Side-chain changes in a minibinder against a YCII-related protein

The target was a YCII-related domain-containing protein from the Terrabacteria group, possibly one domain of a longer chain. Its site combined a hydrophobic helical surface, a proline-rich stretch, and a strand and loop with accessible backbone groups.

Target sequence: MQYMVYDPHFNPEQGPPPDPETMQEMGKFIAEAAQAGILVATGALEPKATRLRRINGKFTVTEEPFIELKELMGGWAVIQTGSLEEAVEWCKRFRDIIGDGESEIVRTYGPEDFSFE

The binder was a 66-residue miniprotein with three helices.

Starting sequence: SYWGLFFNQLYNVEVNGLEGIKSALKALESRKEILEEYPDSKVARRMIKAIERMQEYLREKQKERQ

A model of the two together, with the target as the first chain:
């Protein structure tokens, strides 16, 4: 099962800035997750977006600052686990490294979900 | 949190080693430049600080591998 995981509310006032020991611990966690085969993809969003609108057949393109995007700011990952409970356990370990906050875990369907028969 | 932003960079380091470090440092500098366009944003200032700490960490890792 695939889950998209991300921080739903980017709050820069939560938690300390990263330190070397936390970065090293995260590196070990990433290595373990990759070796377990659970990391499908990961990315980090830029702090601004290009927005395309089509209204009454007319296109506009605007640049939106990250203040407008604060609810979906930062990084994301897609993980492959055997169950939601397993996905939650991986995310708990992530939170134990980085501290208090929220992680949203959303079931997502990839190409392999359409080929299961 | 900052870790949503940096997870990808640390993944790149883990997978690509020294080239991953070089790529991550460059990507982080580009992000910092964008954030510097918003000097009155508390979010941007805190992000820049976190980026600088990540860059410092990666530069030390780069030295260790050379």
């Amino acid at each position: 099962m695939q889950y998209m995981v991300y921080d739903p509310h980017f709050n820069p006032e939560q938690g300390p800035p990263p330190d070397p020991e936390t970065m090293q611990e995260m590196g070990k966690f990433i290595a373990e997750a990759a070796q377990a085969g659970i990391l499908v993809a990961t990315g980090a969003l830029e702090p601004k977006a290009t927005r395309l609108r089509r209204i009454n057949g007319k296109f506009t393109v605007t640049e939106e600052p990250f203040i407008e995007l604060k609810e979906l700011m930062g990084g994301w990952a897609v993980i492959q686990t055997g169950s939601l409970e397993e996905a939650v356990e991986w995310c708990k370990r992530f939170r134990d490294i980085i501290g208090d906050g929220e992680s949203e875990i959303v079931r997502t369907y990839g190409p392999e979900d359409f080929s299961f028969e | 949190s900052y870790w949503g932003l940096f997870f990808n960079q640390l993944y790149n380091v883990e997978v690509n080693g020294l080239e991953g470090i070089k790529s991550a440092l460059k990507a982080l500098e580009s992000r910092k430049e964008i954030l510097e366009e918003y000097p009155d944003s508390k979010v941007a200032r805190r992000m820049i600080k976190a980026i600088e700490r990540m860059q410092e960490y990666l530069r030390e890792k780069q030295k260790e591998r050379q």

All structures and binding effects described here were predicted by computation, and none was measured. Each round changed the binder in the baseline, the best design up to that point.

1. S1N and F7M together were predicted to impair binding, so the starting design remained the baseline. Binder S1 had made a backbone hydrogen bond to target D7, while F7, on the first helix, had nestled among target M26, F29, I30, L39, T42 and F94. The variant could not be placed reliably. Methionine may have filled that hydrophobic pocket less well than a ring, but neither change was tested alone.

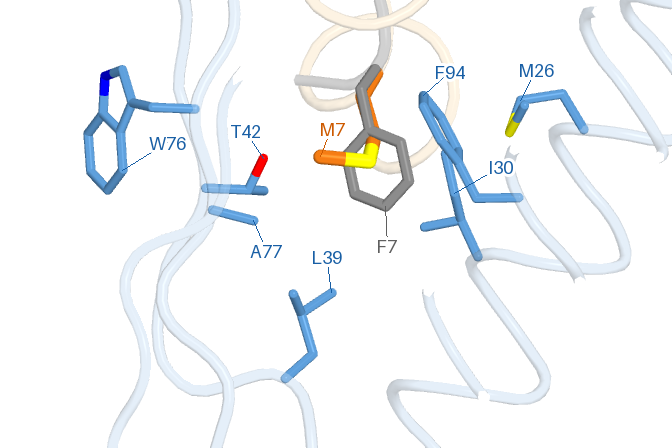
F7M is shown near target M26, I30, L39 and F94, with the old side chain gray, the new one orange and target residues blue. Dashes in these pictures mark polar contacts in a single prediction; the text goes by what most predictions agree on, which may be fewer bonds.

2. R31Y with R53I was predicted to improve binding, and both entered the baseline. On the second helix, R31 had only grazed target A44 and L45, whereas tyrosine lay against L45, E46 and P47 and hydrogen-bonded to the L45 backbone. On the third helix, position 53 traded target P17 for P18. Binder Y2 also lost target P17, and binder R46 its bond to target G15. This round alone could not apportion the gain.

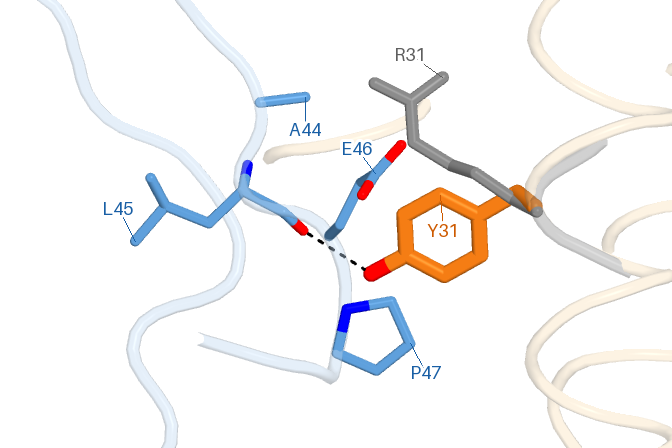
R31Y is shown beside target A44, L45, E46 and P47.

3. G4T left predicted binding about the same and was not kept. The first-helix glycine had sat lightly against target G43, G74 and G75. Threonine contacted target D7 and G75 and hydrogen-bonded to the G75 backbone. Among other shifts, binder W3 lost target M26, which may have offset those additions.

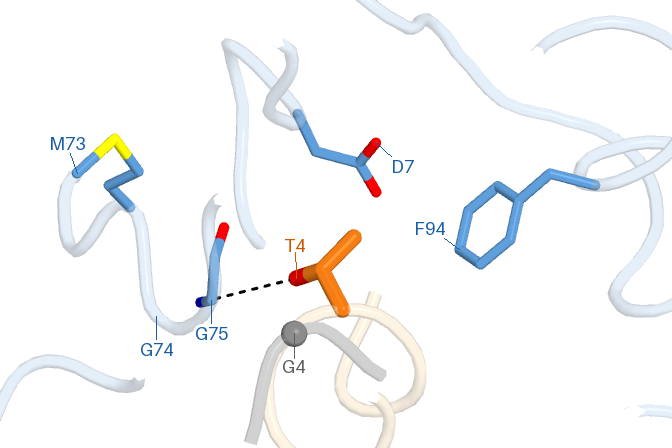
G4T is shown with target D7, G74, G75 and F94.

4. W3Q and Y38Q were predicted to impair binding severely and were dropped. On the first helix, W3 had spanned target P18, T22, M23, M26 and I98. Glutamine retained only I98, adding a hydrogen bond to target R95. Binder loop position 38 also loosened its hold on target P65. Losing aromatic surface was the likely cost, though the two shares could not be separated.

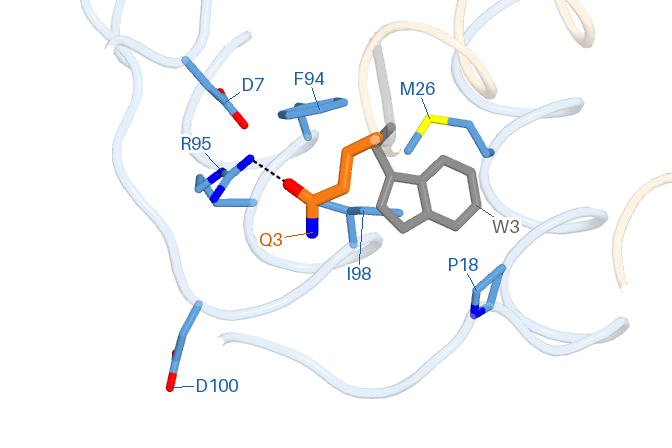
W3Q is shown among target P18, M26, R95 and I98.

5. A44I made little difference to predicted binding, and the baseline stood. The binder's third-helix alanine had no stable partner, while isoleucine reached target L69. That peripheral hydrophobic contact apparently added little.

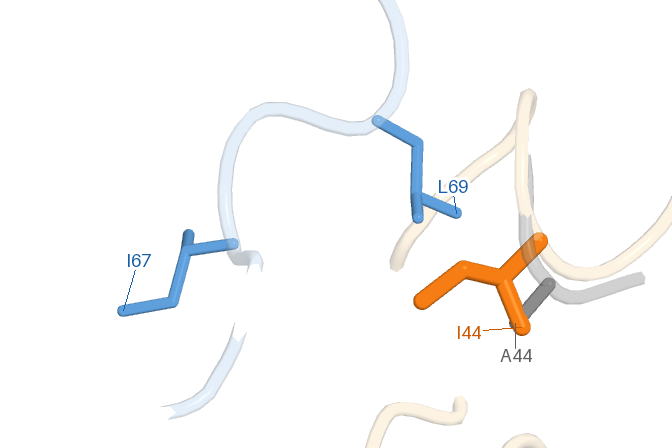
Binder A44I is shown near target I67 and L69.

6. I53R was predicted to improve binding and was kept. The restored arginine moved from target P18 back to P17, and binder A50 lost target P18, shifts that did not clearly explain the gain. The baseline now differed from the start only by R31Y, isolating that change as beneficial, probably because its ring and hydroxyl suited the target's proline and exposed backbone.

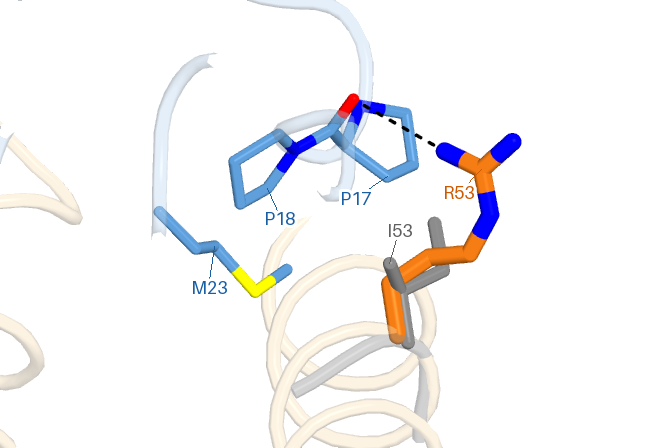
I53R is shown with target P17, P18 and M23.

7. W3K combined with K49L was predicted to impair binding greatly, and neither was retained. Binder K49, on the third helix, had merely brushed target P17, whereas W3 had covered the broad patch around target M23, M26 and I98. No dependable arrangement of the complex emerged. Putting a charge in that hydrophobic patch was the more plausible cause, although K49L could not be excluded.

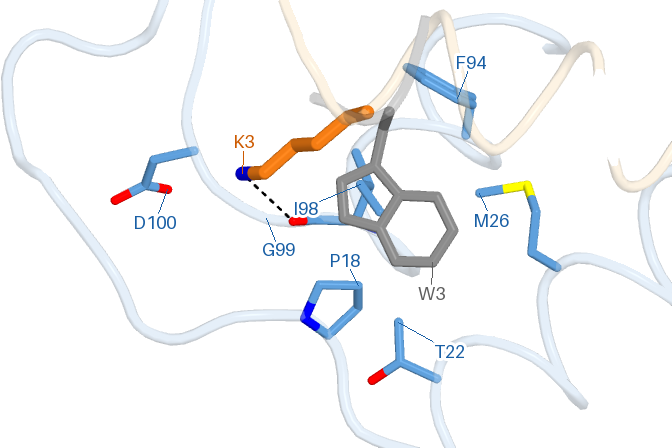
W3K is shown near target P18, T22, M26 and I98.

8. N8P was predicted to improve binding and joined R31Y in the baseline. The first-helix asparagine had hydrogen-bonded to the backbone of target T42 and touched G43 and A44. Proline gave up the bond but rested against all three. Binder Y2 gained contacts with target P12, P17 and P18, while binder S1, V43 and R53 lost contacts. A compact, rigid ring may have seated the helix better against the target strand.

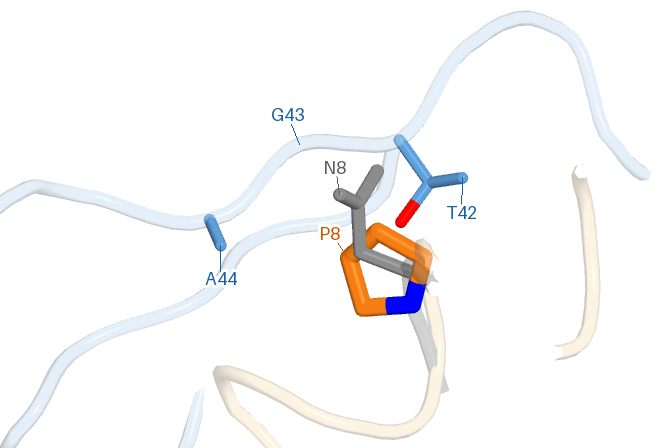
N8P is shown against target T42, G43 and A44.

9. With I34V and K42H, predicted binding was essentially unchanged, and neither was carried forward. On the second helix, valine kept isoleucine's contacts with target P47 and K48 but lost E46. On the third, histidine gave up lysine's faint contact with target E13. Binder R53 regained target P17. Both altered positions appeared tolerant, at least in combination.

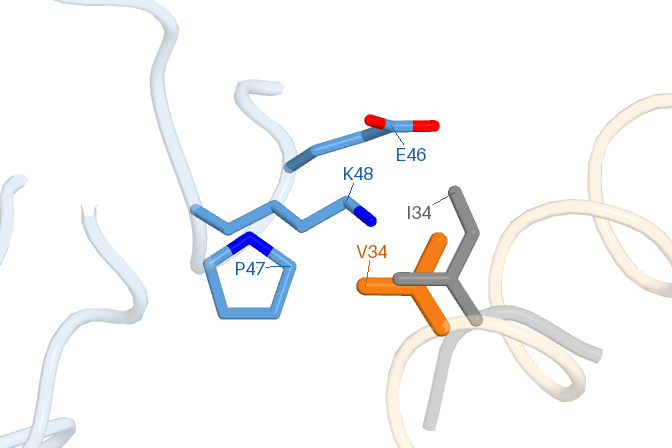
I34V is shown beside target E46, P47 and K48.

10. L10A was predicted to impair binding sharply and was discarded. Leucine had extended from the first helix onto target M23 and M26, which alanine hardly reached. Binder E14 gained target A31, but that apparently could not replace the hydrophobic cover over the methionines.

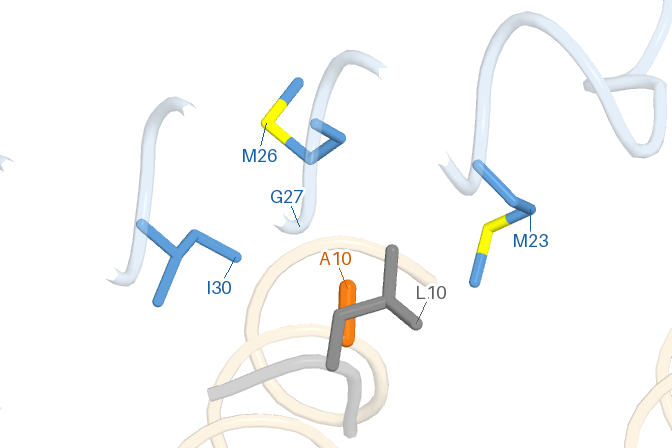
L10A is shown facing target M23, M26, G27 and I30.

11. R53P had no appreciable effect on predicted binding, so arginine stayed. In this baseline it hydrogen-bonded to the backbone of target P18, whereas proline only skimmed target M23. The bond therefore seemed dispensable. The contacts did not explain why proline, usually disruptive in a helix, was tolerated when isoleucine had earlier trailed arginine.

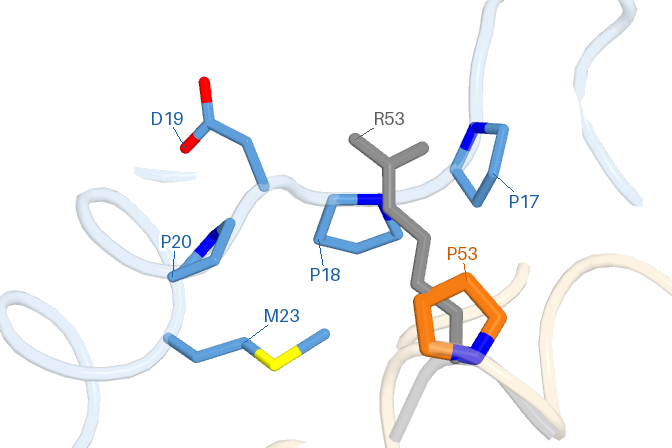
R53P is shown near target P17, P18, P20 and M23.

12. L10V was predicted to impair binding, though less than alanine had, and leucine was retained. Valine held target M26 and picked up I30 but lost M23, while binder E14 lost target I30. The order of leucine, valine and alanine suggested that this position needed enough hydrophobic reach to cover both methionines.

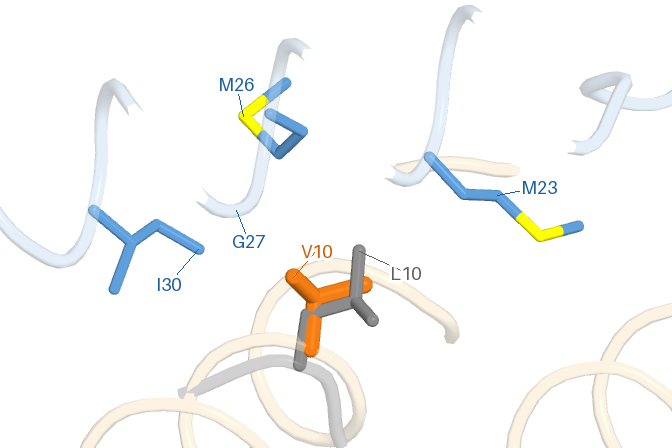
L10V is shown with target M23, M26, G27 and I30.

13. W3V was predicted to impair binding heavily and was set aside. Valine kept target I98 but relinquished P18, T22, M23 and M26, and a new contact between binder V43 and target I67 did not compensate. This single change isolated the tryptophan's importance. Hydrophobicity alone seemed insufficient without the breadth of the indole ring, consistent with the glutamine and lysine variants.

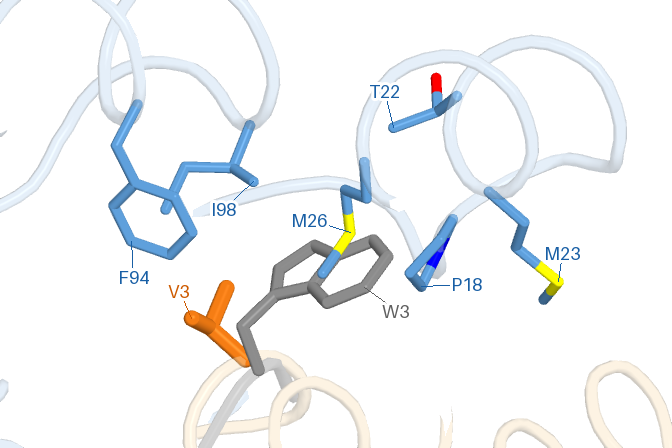
W3V is shown among target P18, T22, M23, M26 and I98.

14. Together, S1R and R46Y were predicted to impair binding strongly, leaving the baseline in place. The terminal serine had only glancing contacts with target D7, F10 and I98, while arginine hydrogen-bonded to the I98 backbone. On the third helix, position 46 exchanged target E13 for P12 and a bond to the G15 backbone. Binder R53 regained target P17, but binder L10 lost target M23. That loss may have outweighed the new bonds, though neither change could be blamed individually.

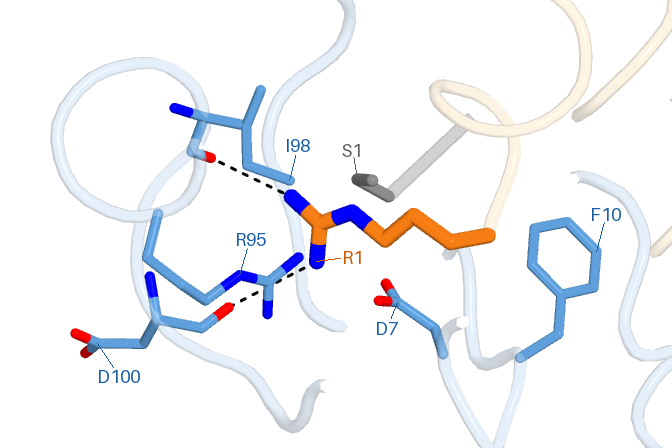
S1R is shown near target D7, F10, R95 and I98.

15. S30D was neutral for predicted binding and was not adopted. Neither serine nor aspartate at this second-helix position made lasting contact with the target, so the added charge presumably faced solvent.

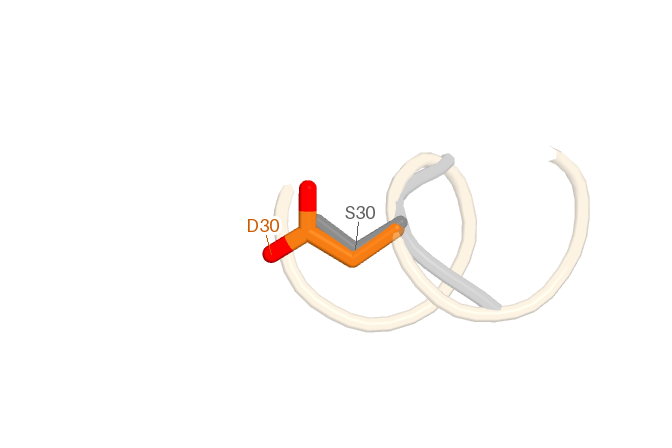
S30D is shown with no target residue close enough to be drawn.

16. G4T, repeated on the current baseline, was predicted to impair binding severely and was rejected. Glycine had lain loosely beside target G43, A44, G74 and G75. Threonine again engaged target D7 and G75, and now also F94. Binder M47 gained target P12, while binder L10 lost target M23. Since the neutral result in round 3, the binder had acquired P8 and regained R53. The nearby proline may have left the helix less able to accommodate a branched side chain.

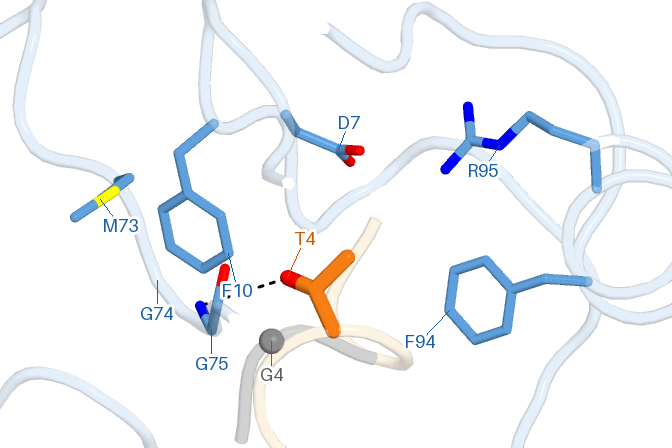
G4T is shown with target D7, F10, G74, G75 and F94.

The best design overall was the baseline from round 8, carrying N8P and R31Y. It was predicted to bind far better than the start, with a confidently modelled interface.

Final sequence: SYWGLFFPQLYNVEVNGLEGIKSALKALESYKEILEEYPDSKVARRMIKAIERMQEYLREKQKERQ

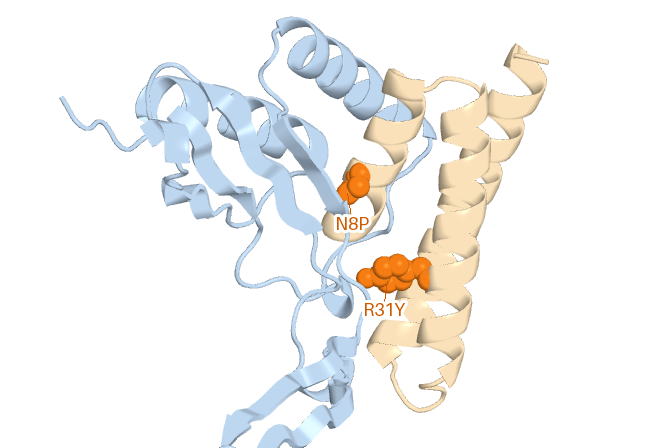
The final complex is shown with the target pale blue, the binder pale orange and the side chains changed by N8P and R31Y as orange spheres.

The predictions favored a binder whose first helix covered the target's hydrophobic surface, with a broad tryptophan at position 3 and a leucine at 10 long enough to span target M23 and M26. Binder F7 filled the adjoining pocket, although it was only replaced in a paired change. They also favored proline at 8 against the target strand, glycine at 4 alongside that proline, and tyrosine at 31 against target L45 to P47. Binder Y2, Y11 and Y57 added aromatic contacts, and binder E37 formed a salt bridge with target K48, but these went untested. At binder position 53, arginine was preferred to isoleucine and matched by proline, while the changes at 30, 34, 42 and 44 offered little. The predictions argued against smaller or polar residues at 3, shorter ones at 10, bulk at 4 with P8 present, and new hydrogen bonds gained at the expense of covering the target's methionines.